A patch of protein surface that mixes hydrophobic side chains with lysines, arginines and acidic residues poses a double problem: a binder must cover the nonpolar groups without stranding charges away from water. The site considered here, on an acyl-CoA thioesterase from Pseudomonadota, was such a patch, and the binder was a nanobody. All structures and binding outcomes were computed, and none was tested by experiment.

Target sequence: MKTHIHRLHVEWGDADPARIVFYPRYFAWFDAGTRHLWESVGIDMRTIFDQHGVVGIPIAEANAKFLSPSKFGDVIEIHSSIPEWGEKHFLVTHKVFNAGVQAVEGYERRVWAAERPDKPGRLKALPVPDEIRKLFE

Starting nanobody: EVQLVESGGGLVQAGGSLRLFCAASGFTVSNAFMAWLRQAPGKRREWVALIMANRRPIYAKSVKDRFTISRDNAKNTVSLQMNSLKPEDTAIYFCAKDSDDDFGDYDSWGQGTQVTVSS

Co-folded model of the target and the binder:
């Protein structure tokens, strides 16, 4: 199972009035962690979806548990992996570490999706190509 | 009640051909996204082919150019023509109705039909 670690600094604009990370930032960081994980196995995220006639890997479900806060100036690590593959969707798990302590855990359930041919602006989850899934084995 | 019944499985020698059928009831196949999947012993179920309204069928890389999915709207059936069969094509083959929901899973499954390819 492939795992990727994305390191980042908590910035001034990431904090809320309580001087801790504004919680929606973690979901943006999960999304970035997923992108970095995919790129780490050789996928070019700018081109892969067009090459397969899909629009991307949108989220069907996302969740987080906030175990301890992080603040401006902290260096955090987002540990991302894909422990579960379905026929049409996959589970990306994220663990956020701050100074070696797990501060947040969460997941994204994502789908491989194309535009619906019968309803412009709507999407349809399709099977994940085996050649994509196998890169993460 | 939605039902899918696969047929046409059997034993065939490598290099041979076989045609699978999926009889659908409780919905119209012309309005649905229909798929074939397969499961070999000890392996996870894998997608084989998908037929969608107004788009060309799509195929798993392992079966492209050997398998053809089609539907017969008059008989309300979906079929899978399998040519140039290999021992690794040995599996239980399932017909599935895809969800009407954008991000939904497969709605309905048949019980499957066994295909065995001897070397």
């Amino acid at each position: 199972m492939k795992t990727h670690i994305h390191r980042l600094h908590v910035e001034w604009g990431d904090a809320d009035p309580a001087r801790i990370v504004f919680y929606p930032r973690y979901f943006a960081w999960f999304d970035a962690g997923t992108r970095h994980l995919w790129e780490s196995v050789g996928i070019d995220m700018r081109t892969i979806f067009d090459q397969h006639g899909v629009v991307g890997i949108p989220i069907a479900e996302a969740n987080a548990k906030f175990l301890s806060p992080s603040k401006f100036g902290d260096v955090i690590e987002i540990h991302s992996s894909i422990p579960e593959w379905g026929e049409k969707h996959f589970l990306v798990t994220h663990k956020v570490f701050n100074a070696g302590v797990q501060a947040v855990e969460g997941y994204e359930r994502r789908v491989w999706a194309a535009e619906r041919p019968d309803k412009p602006g709507r999407l349809k989850a399709l099977p994940v190509p085996d050649e994509i899934r196998k890169l993460f084995e | 009640e939605v039902q899918l019944v696969e047929s046409g499985g059997g034993l065939v020698q490598a290099g041979g051909s076989l045609r699978l059928f999926c009889a659908a009831s409780g919905f119209t196949v012309s309005n649905a996204f229909m798929a074939w999947l397969r499961q070999a012993p000890g392996k996870r179920r894998e997608w084989v082919a998908l037929i969608m309204a107004n788009r060309r069928p799509i195929y798993a890389k392992s079966v492209k150019d050997r398998f053809t999915i089609s539907r017969d709207n008059a008989k309300n059936t979906v079929s899978l023509q399998m040519n140039s069969l290999k021992p690794e094509d040995t599996a239980i083959y399932f017909c599935a109705k895809d969800s009407d929901d954008d991000f939904g899973d497969y709605d309905s499954w048949g019980q499957g039909t066994q295909v065995t390819v001897s070397s």

Residues were numbered sequentially along each chain, with no antibody scheme. Each mutant was compared with the parent, meaning the best design up to that point.

The first change was D100N, in CDR3, and it seemed to leave predicted affinity where it was. The aspartate had only grazed target R116, whereas the asparagine made a backbone hydrogen bond to it. Neither that bond nor the missing charge appeared to matter much, and the parent was kept.

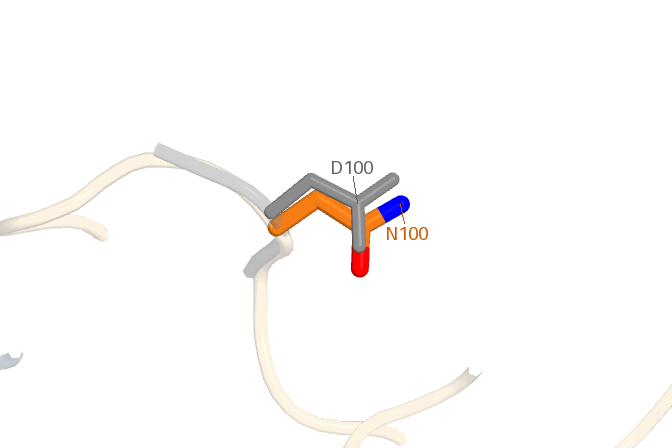
D100N is shown with the old side chain gray and the new one orange; target residues, blue in the close-ups, are too distant to appear here. In every panel, a dashed line is a polar contact in that particular model; only those that persist from model to model count as bonds in the text.

Next to be evaluated was F33W, in CDR1, and the mutant was predicted to bind as tightly as the parent. Phenylalanine had rested against target K124, and the larger indole reached L126 as well. The added surface brought no evident advantage, so F33 stayed.

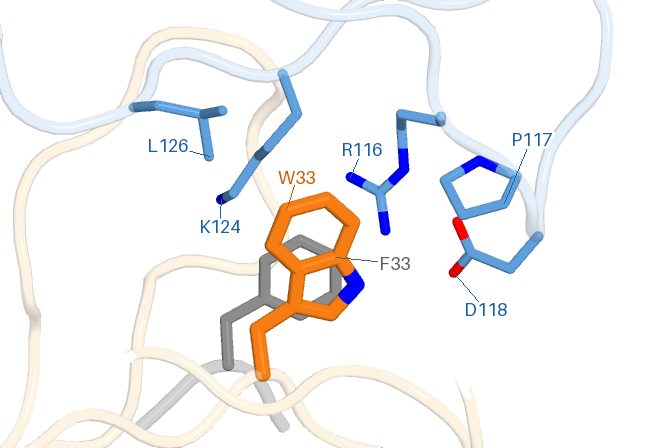
F33W is shown with target R116, P117, D118, K124 and L126.

The D98I mutant's predicted engagement with the target faded sharply. In the parent, this CDR3 aspartate formed salt bridges with target K88 and K124. With isoleucine the nanobody could not be placed reliably, plausibly because a hydrocarbon offered the two lysines no countercharge.

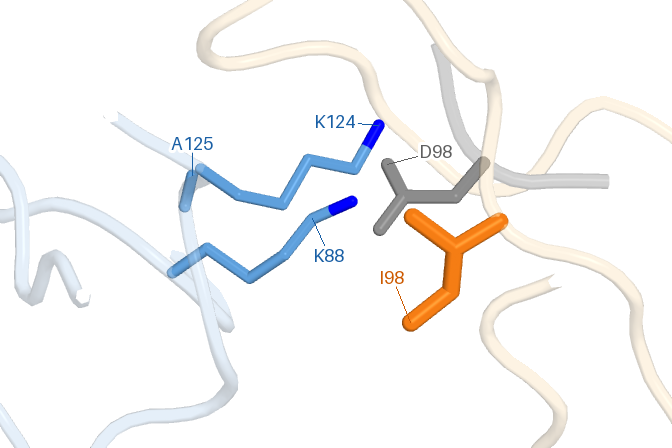
D98I is shown with target K88, K124 and A125.

When D100E was modeled, it appeared to leave binding unaffected. The longer acid gave up the glancing contact with target R116 and found no lasting partner. Contacts shifted elsewhere, with binder W47 meeting target L126 and binder L37 leaving target E87, but the change was not retained.

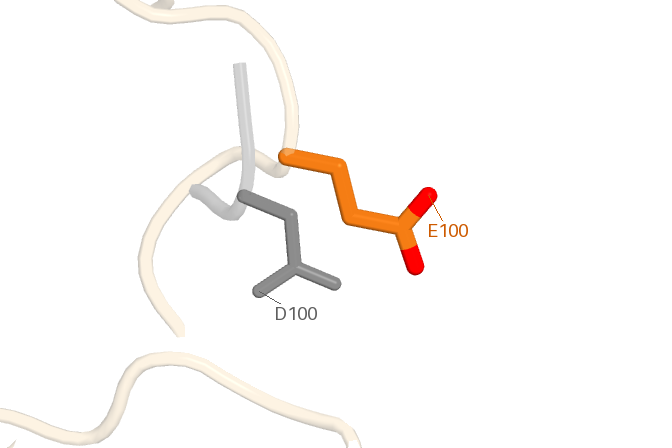
D100E is shown with no target residue near enough to draw.

Given A53T/R55G/F103W, the nanobody was expected to bind more strongly, and this mutant became the parent. In CDR2, T53 gained a hydrogen bond to target D118 where alanine had lacked a partner, while G55 lost the arginine's contact with target P117. In CDR3, W103 kept the phenylalanine's hydrophobic contacts with target P58, A60, V111 and L123 and added A113 and A125. The salt bridge from framework R45 to target E87 was lost. Because the changes arrived together, none could be credited alone.

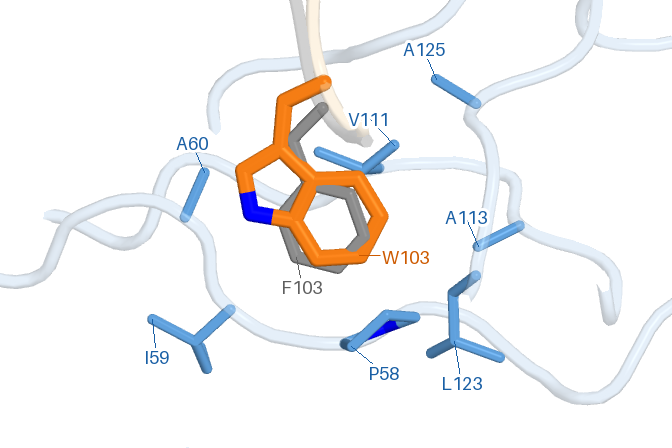
F103W is shown with target P58, I59, A60, V111, A113, L123 and A125.

It seemed that N54G, in CDR2, left computed affinity unchanged. Asparagine had lain against target P117, which glycine only brushed. New contacts, including one from binder I58 to target L126, may have compensated, and the parent kept N54.

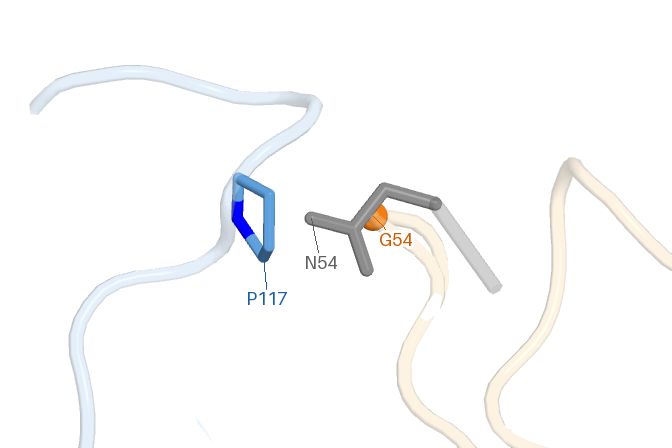
N54G is shown beside target P117.

The change under evaluation was then F33Y, which gave a tighter predicted binder and was carried forward. Tyrosine held the ring's contacts with target K124 and L126, though not P117. Binder R45 regained its salt bridge with target E87, and binder D100 gained a backbone hydrogen bond to target R116. The new hydroxyl had no identified partner, so its benefit may have been indirect.

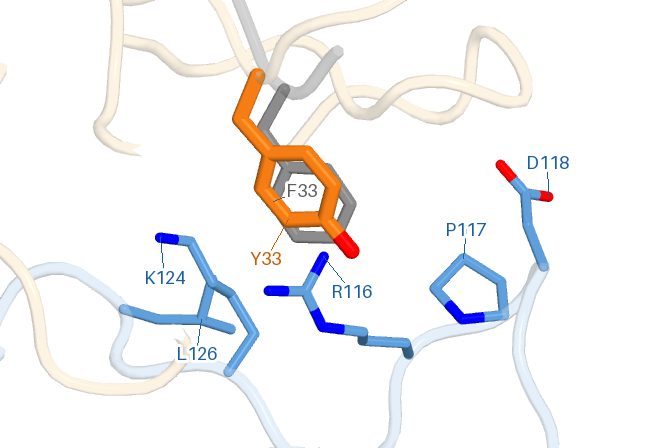
F33Y is shown with target R116, P117, D118, K124 and L126.

In the D98W mutant, modeled engagement fell steeply. Tryptophan spread over target K88, K124, A125, L126 and P127, but the aspartate's salt bridges to both lysines were gone, and new ones from binder D100 and D105 did not make up the difference. Together with D98I, this suggested that the position needed charge more than nonpolar surface.

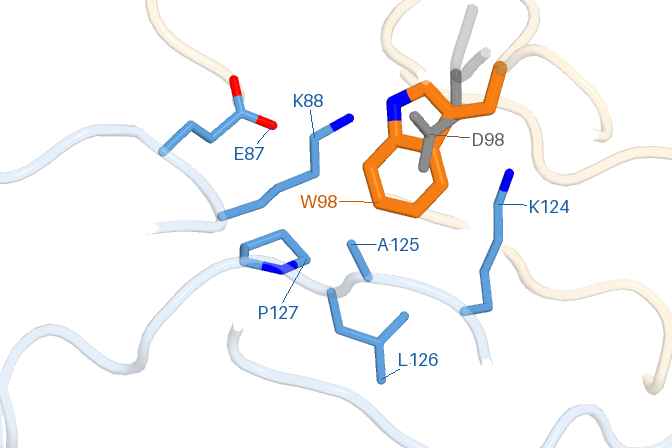
D98W is shown with target E87, K88, K124, A125, L126 and P127.

What was modeled next was G104E, in CDR3, and it appeared to impair binding severely. Glycine had made a backbone hydrogen bond to target K88, whereas glutamate merely skimmed K88 and K124. An acid near lysines might look attractive, but no salt bridge formed, and the loop may have had trouble accommodating a side chain.

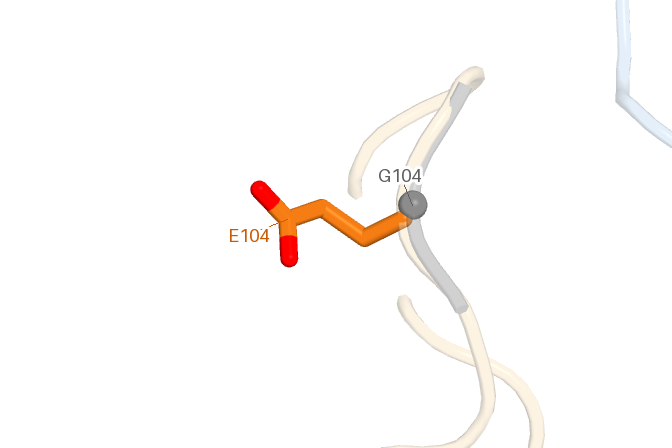
G104E is shown with no target residue in drawing range.

With D100W, the nanobody was expected to bind less strongly. The backbone hydrogen bond to target R116 disappeared, and the indole made only marginal contact with R116 and K124. Since asparagine and glutamate had been tolerated in an earlier parent, this position probably suited polar side chains better than a bulky ring.

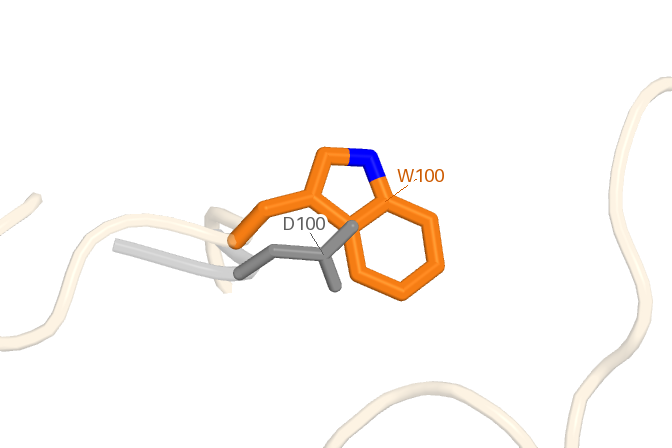
D100W is shown with no target residue close enough to include.

The Y33W change seemed to lower predicted affinity. Tryptophan preserved the contacts with target K124 and L126, reached R116 and hydrogen-bonded to D118. However, binder S99 and D100 lost their backbone hydrogen bonds to target K124 and R116, respectively. Tryptophan had earlier only matched phenylalanine, so both comparisons pointed to tyrosine as the better fit.

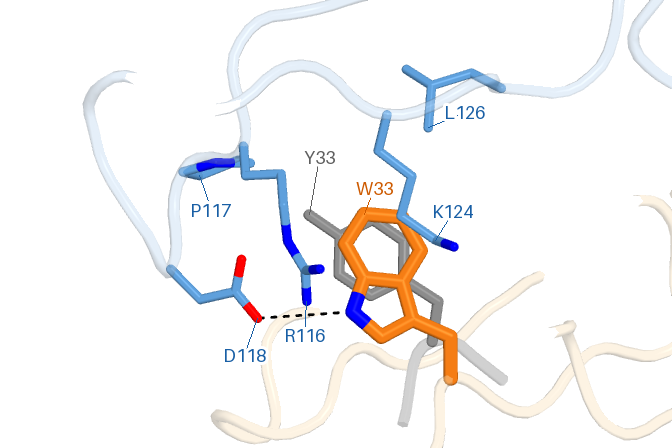
Y33W is shown with target R116, P117, D118, K124 and L126.

It was W103V that was evaluated next, and the result was a far looser predicted binder than the parent. Valine still touched target A60 and V111 but lost P58, A113, L123, K124 and A125. Although hydrophobic, it was probably too short to fill the space that an aromatic ring had occupied.

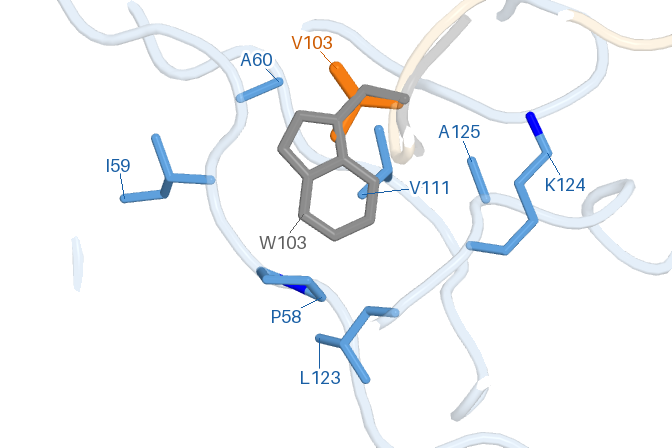
W103V is shown with target P58, I59, A60, V111, L123, K124 and A125.

The I58W mutant's computed engagement weakened greatly. This CDR2 isoleucine had lain at the fringe of target L126, and tryptophan made fuller contact with both L126 and A114. Meanwhile binder Y33 lost target L126, binder L50 lost target P127, and binder D100 lost its bond to target R116. The large ring may have gained its place by displacing its neighbors.

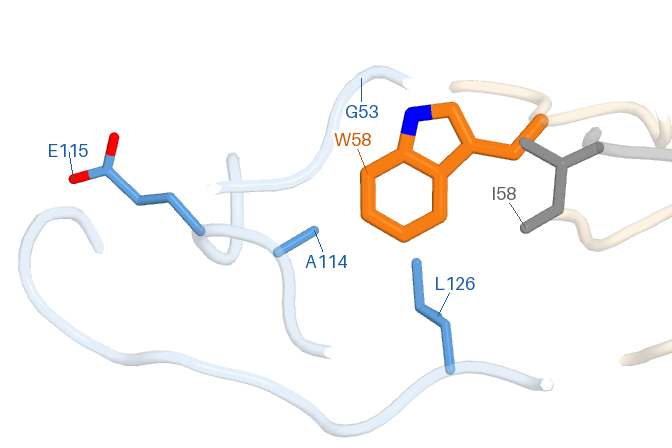
I58W is shown with target G53, A114, E115 and L126.

Modeling of G104K indicated badly impaired binding. Lysine retained the backbone hydrogen bond to target K88, but binder D100 and D101 lost theirs to target R116 and K124, and binder W103 drew away from target A113. Both charges had now fared poorly here, which suggested that the loop depended on glycine's small size or conformational freedom.

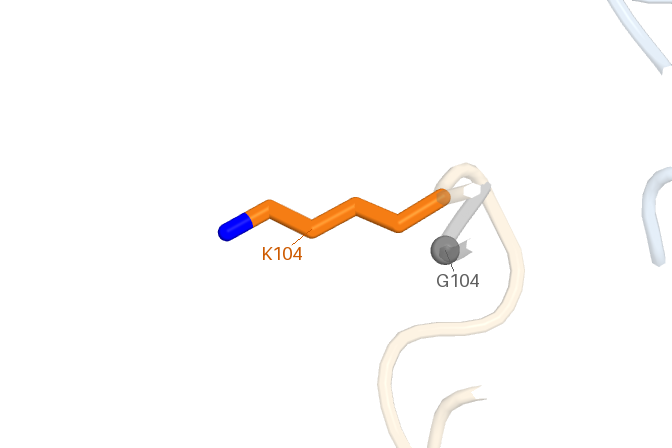
G104K is shown with no target residue near enough to draw.

Once changed by T53I/N54L/D102T, the nanobody was expected to bind much less strongly. The nonpolar I53 and L54 both lost hydrogen bonds to target D118. In CDR3, T102 kept the contact with target L123 and the backbone pairing with A125, but forfeited the salt bridges to R116 and R122. Losing these polar interactions was a plausible cause, though the share of each change could not be separated.

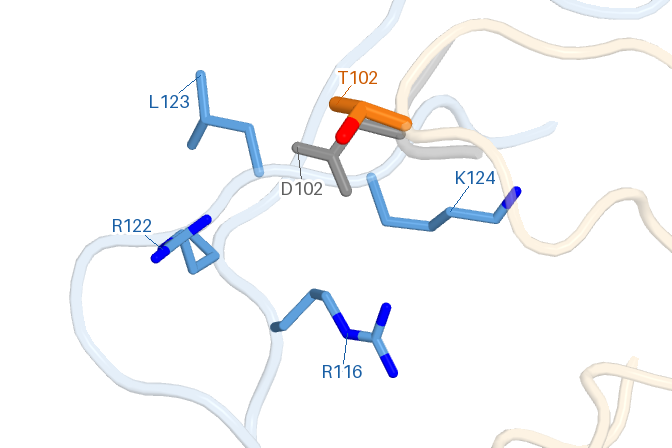
D102T is shown with target R116, R122, L123 and K124.

It appeared that Y106D, in CDR3, left predicted affinity far lower. Tyrosine had leaned on target E87, whereas aspartate found no stable contact. The salt bridge from binder R45 to that glutamate also broke, and binder D107 came close to it. Lost packing and repulsion between acids probably both contributed.

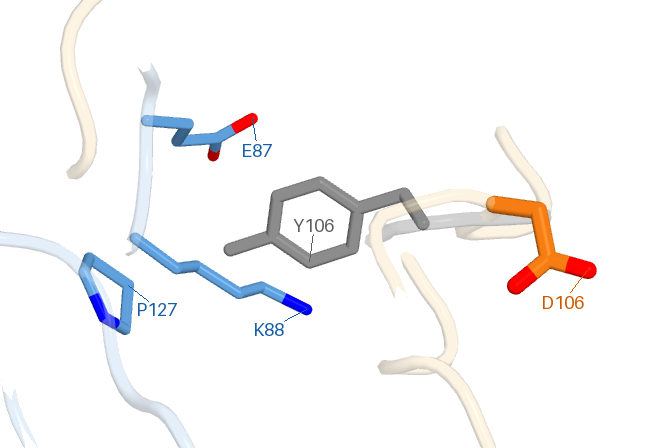
Y106D is shown with target E87, K88 and P127.

Evaluation of A32Y, in CDR1, gave a tighter predicted binder, which became the parent. Neither alanine nor tyrosine made a persistent contact with the target, and the only difference noted was that binder W103 no longer touched target A125. The contacts did not explain the gain.

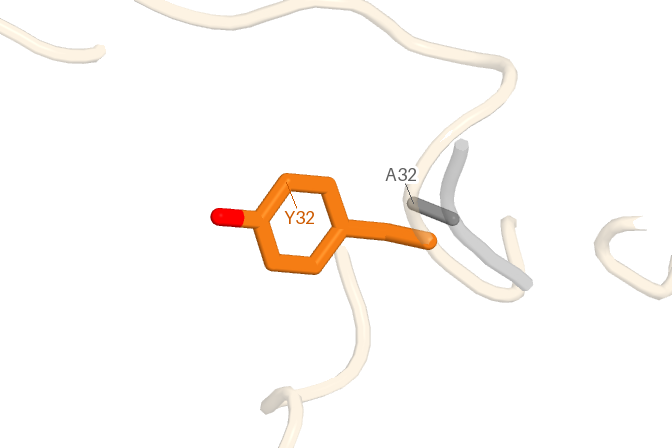
A32Y is shown with no target residue in drawing range.

The W103F mutant's predicted engagement likely remained steady, and the parent was kept. Phenylalanine gave up target A113 and K124 but still covered P58, A60, V111 and L123. Either aromatic ring therefore seemed sufficient, a further reason not to credit tryptophan alone for the gain from A53T/R55G/F103W.

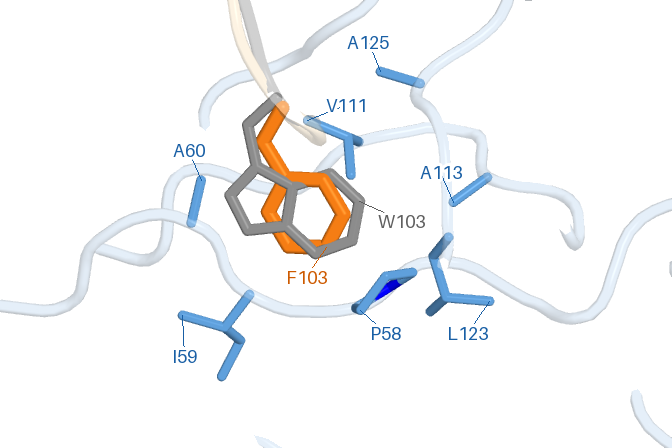
W103F is shown with target P58, I59, A60, V111, A113, L123 and A125.

The best design overall carried A32Y/F33Y/A53T/R55G/F103W. It was predicted to bind far better than the starting nanobody, and its interface was modeled with confidence.

Final sequence: EVQLVESGGGLVQAGGSLRLFCAASGFTVSNYYMAWLRQAPGKRREWVALIMTNGRPIYAKSVKDRFTISRDNAKNTVSLQMNSLKPEDTAIYFCAKDSDDDWGDYDSWGQGTQVTVSS

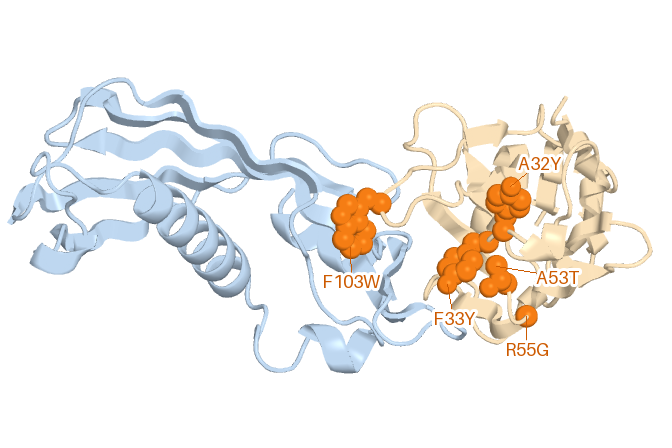
The whole final complex is shown with the target pale blue, the binder pale orange and the side chains that differ from the start as orange spheres.

For this target, the predictions favored an interface carried by a CDR3 that combined acids with aromatic rings. Binder position 98 called for an aspartate to pair with target K88 and K124. Binder D102 similarly paired with target R116 and R122, although it was never changed alone. Position 103 needed tryptophan or phenylalanine against target P58, A60, V111 and L123, position 104 favored glycine, and position 106 favored tyrosine beside target E87. Position 100 accepted several polar side chains.

Outside CDR3, the predictions favored tyrosine at binder position 33, against target K124 and L126, and tyrosine at 32 for reasons that remained unclear. Binder T53 and G55 were supported only as part of a combined change. The changes to avoid were a hydrophobic residue at 98, a short side chain at 103, a charged residue in place of G104, an acid at 106, and tryptophan at 33, 58 or 100. Extra contact surface did not improve predicted binding when it cost CDR3 its salt bridges or backbone hydrogen bonds.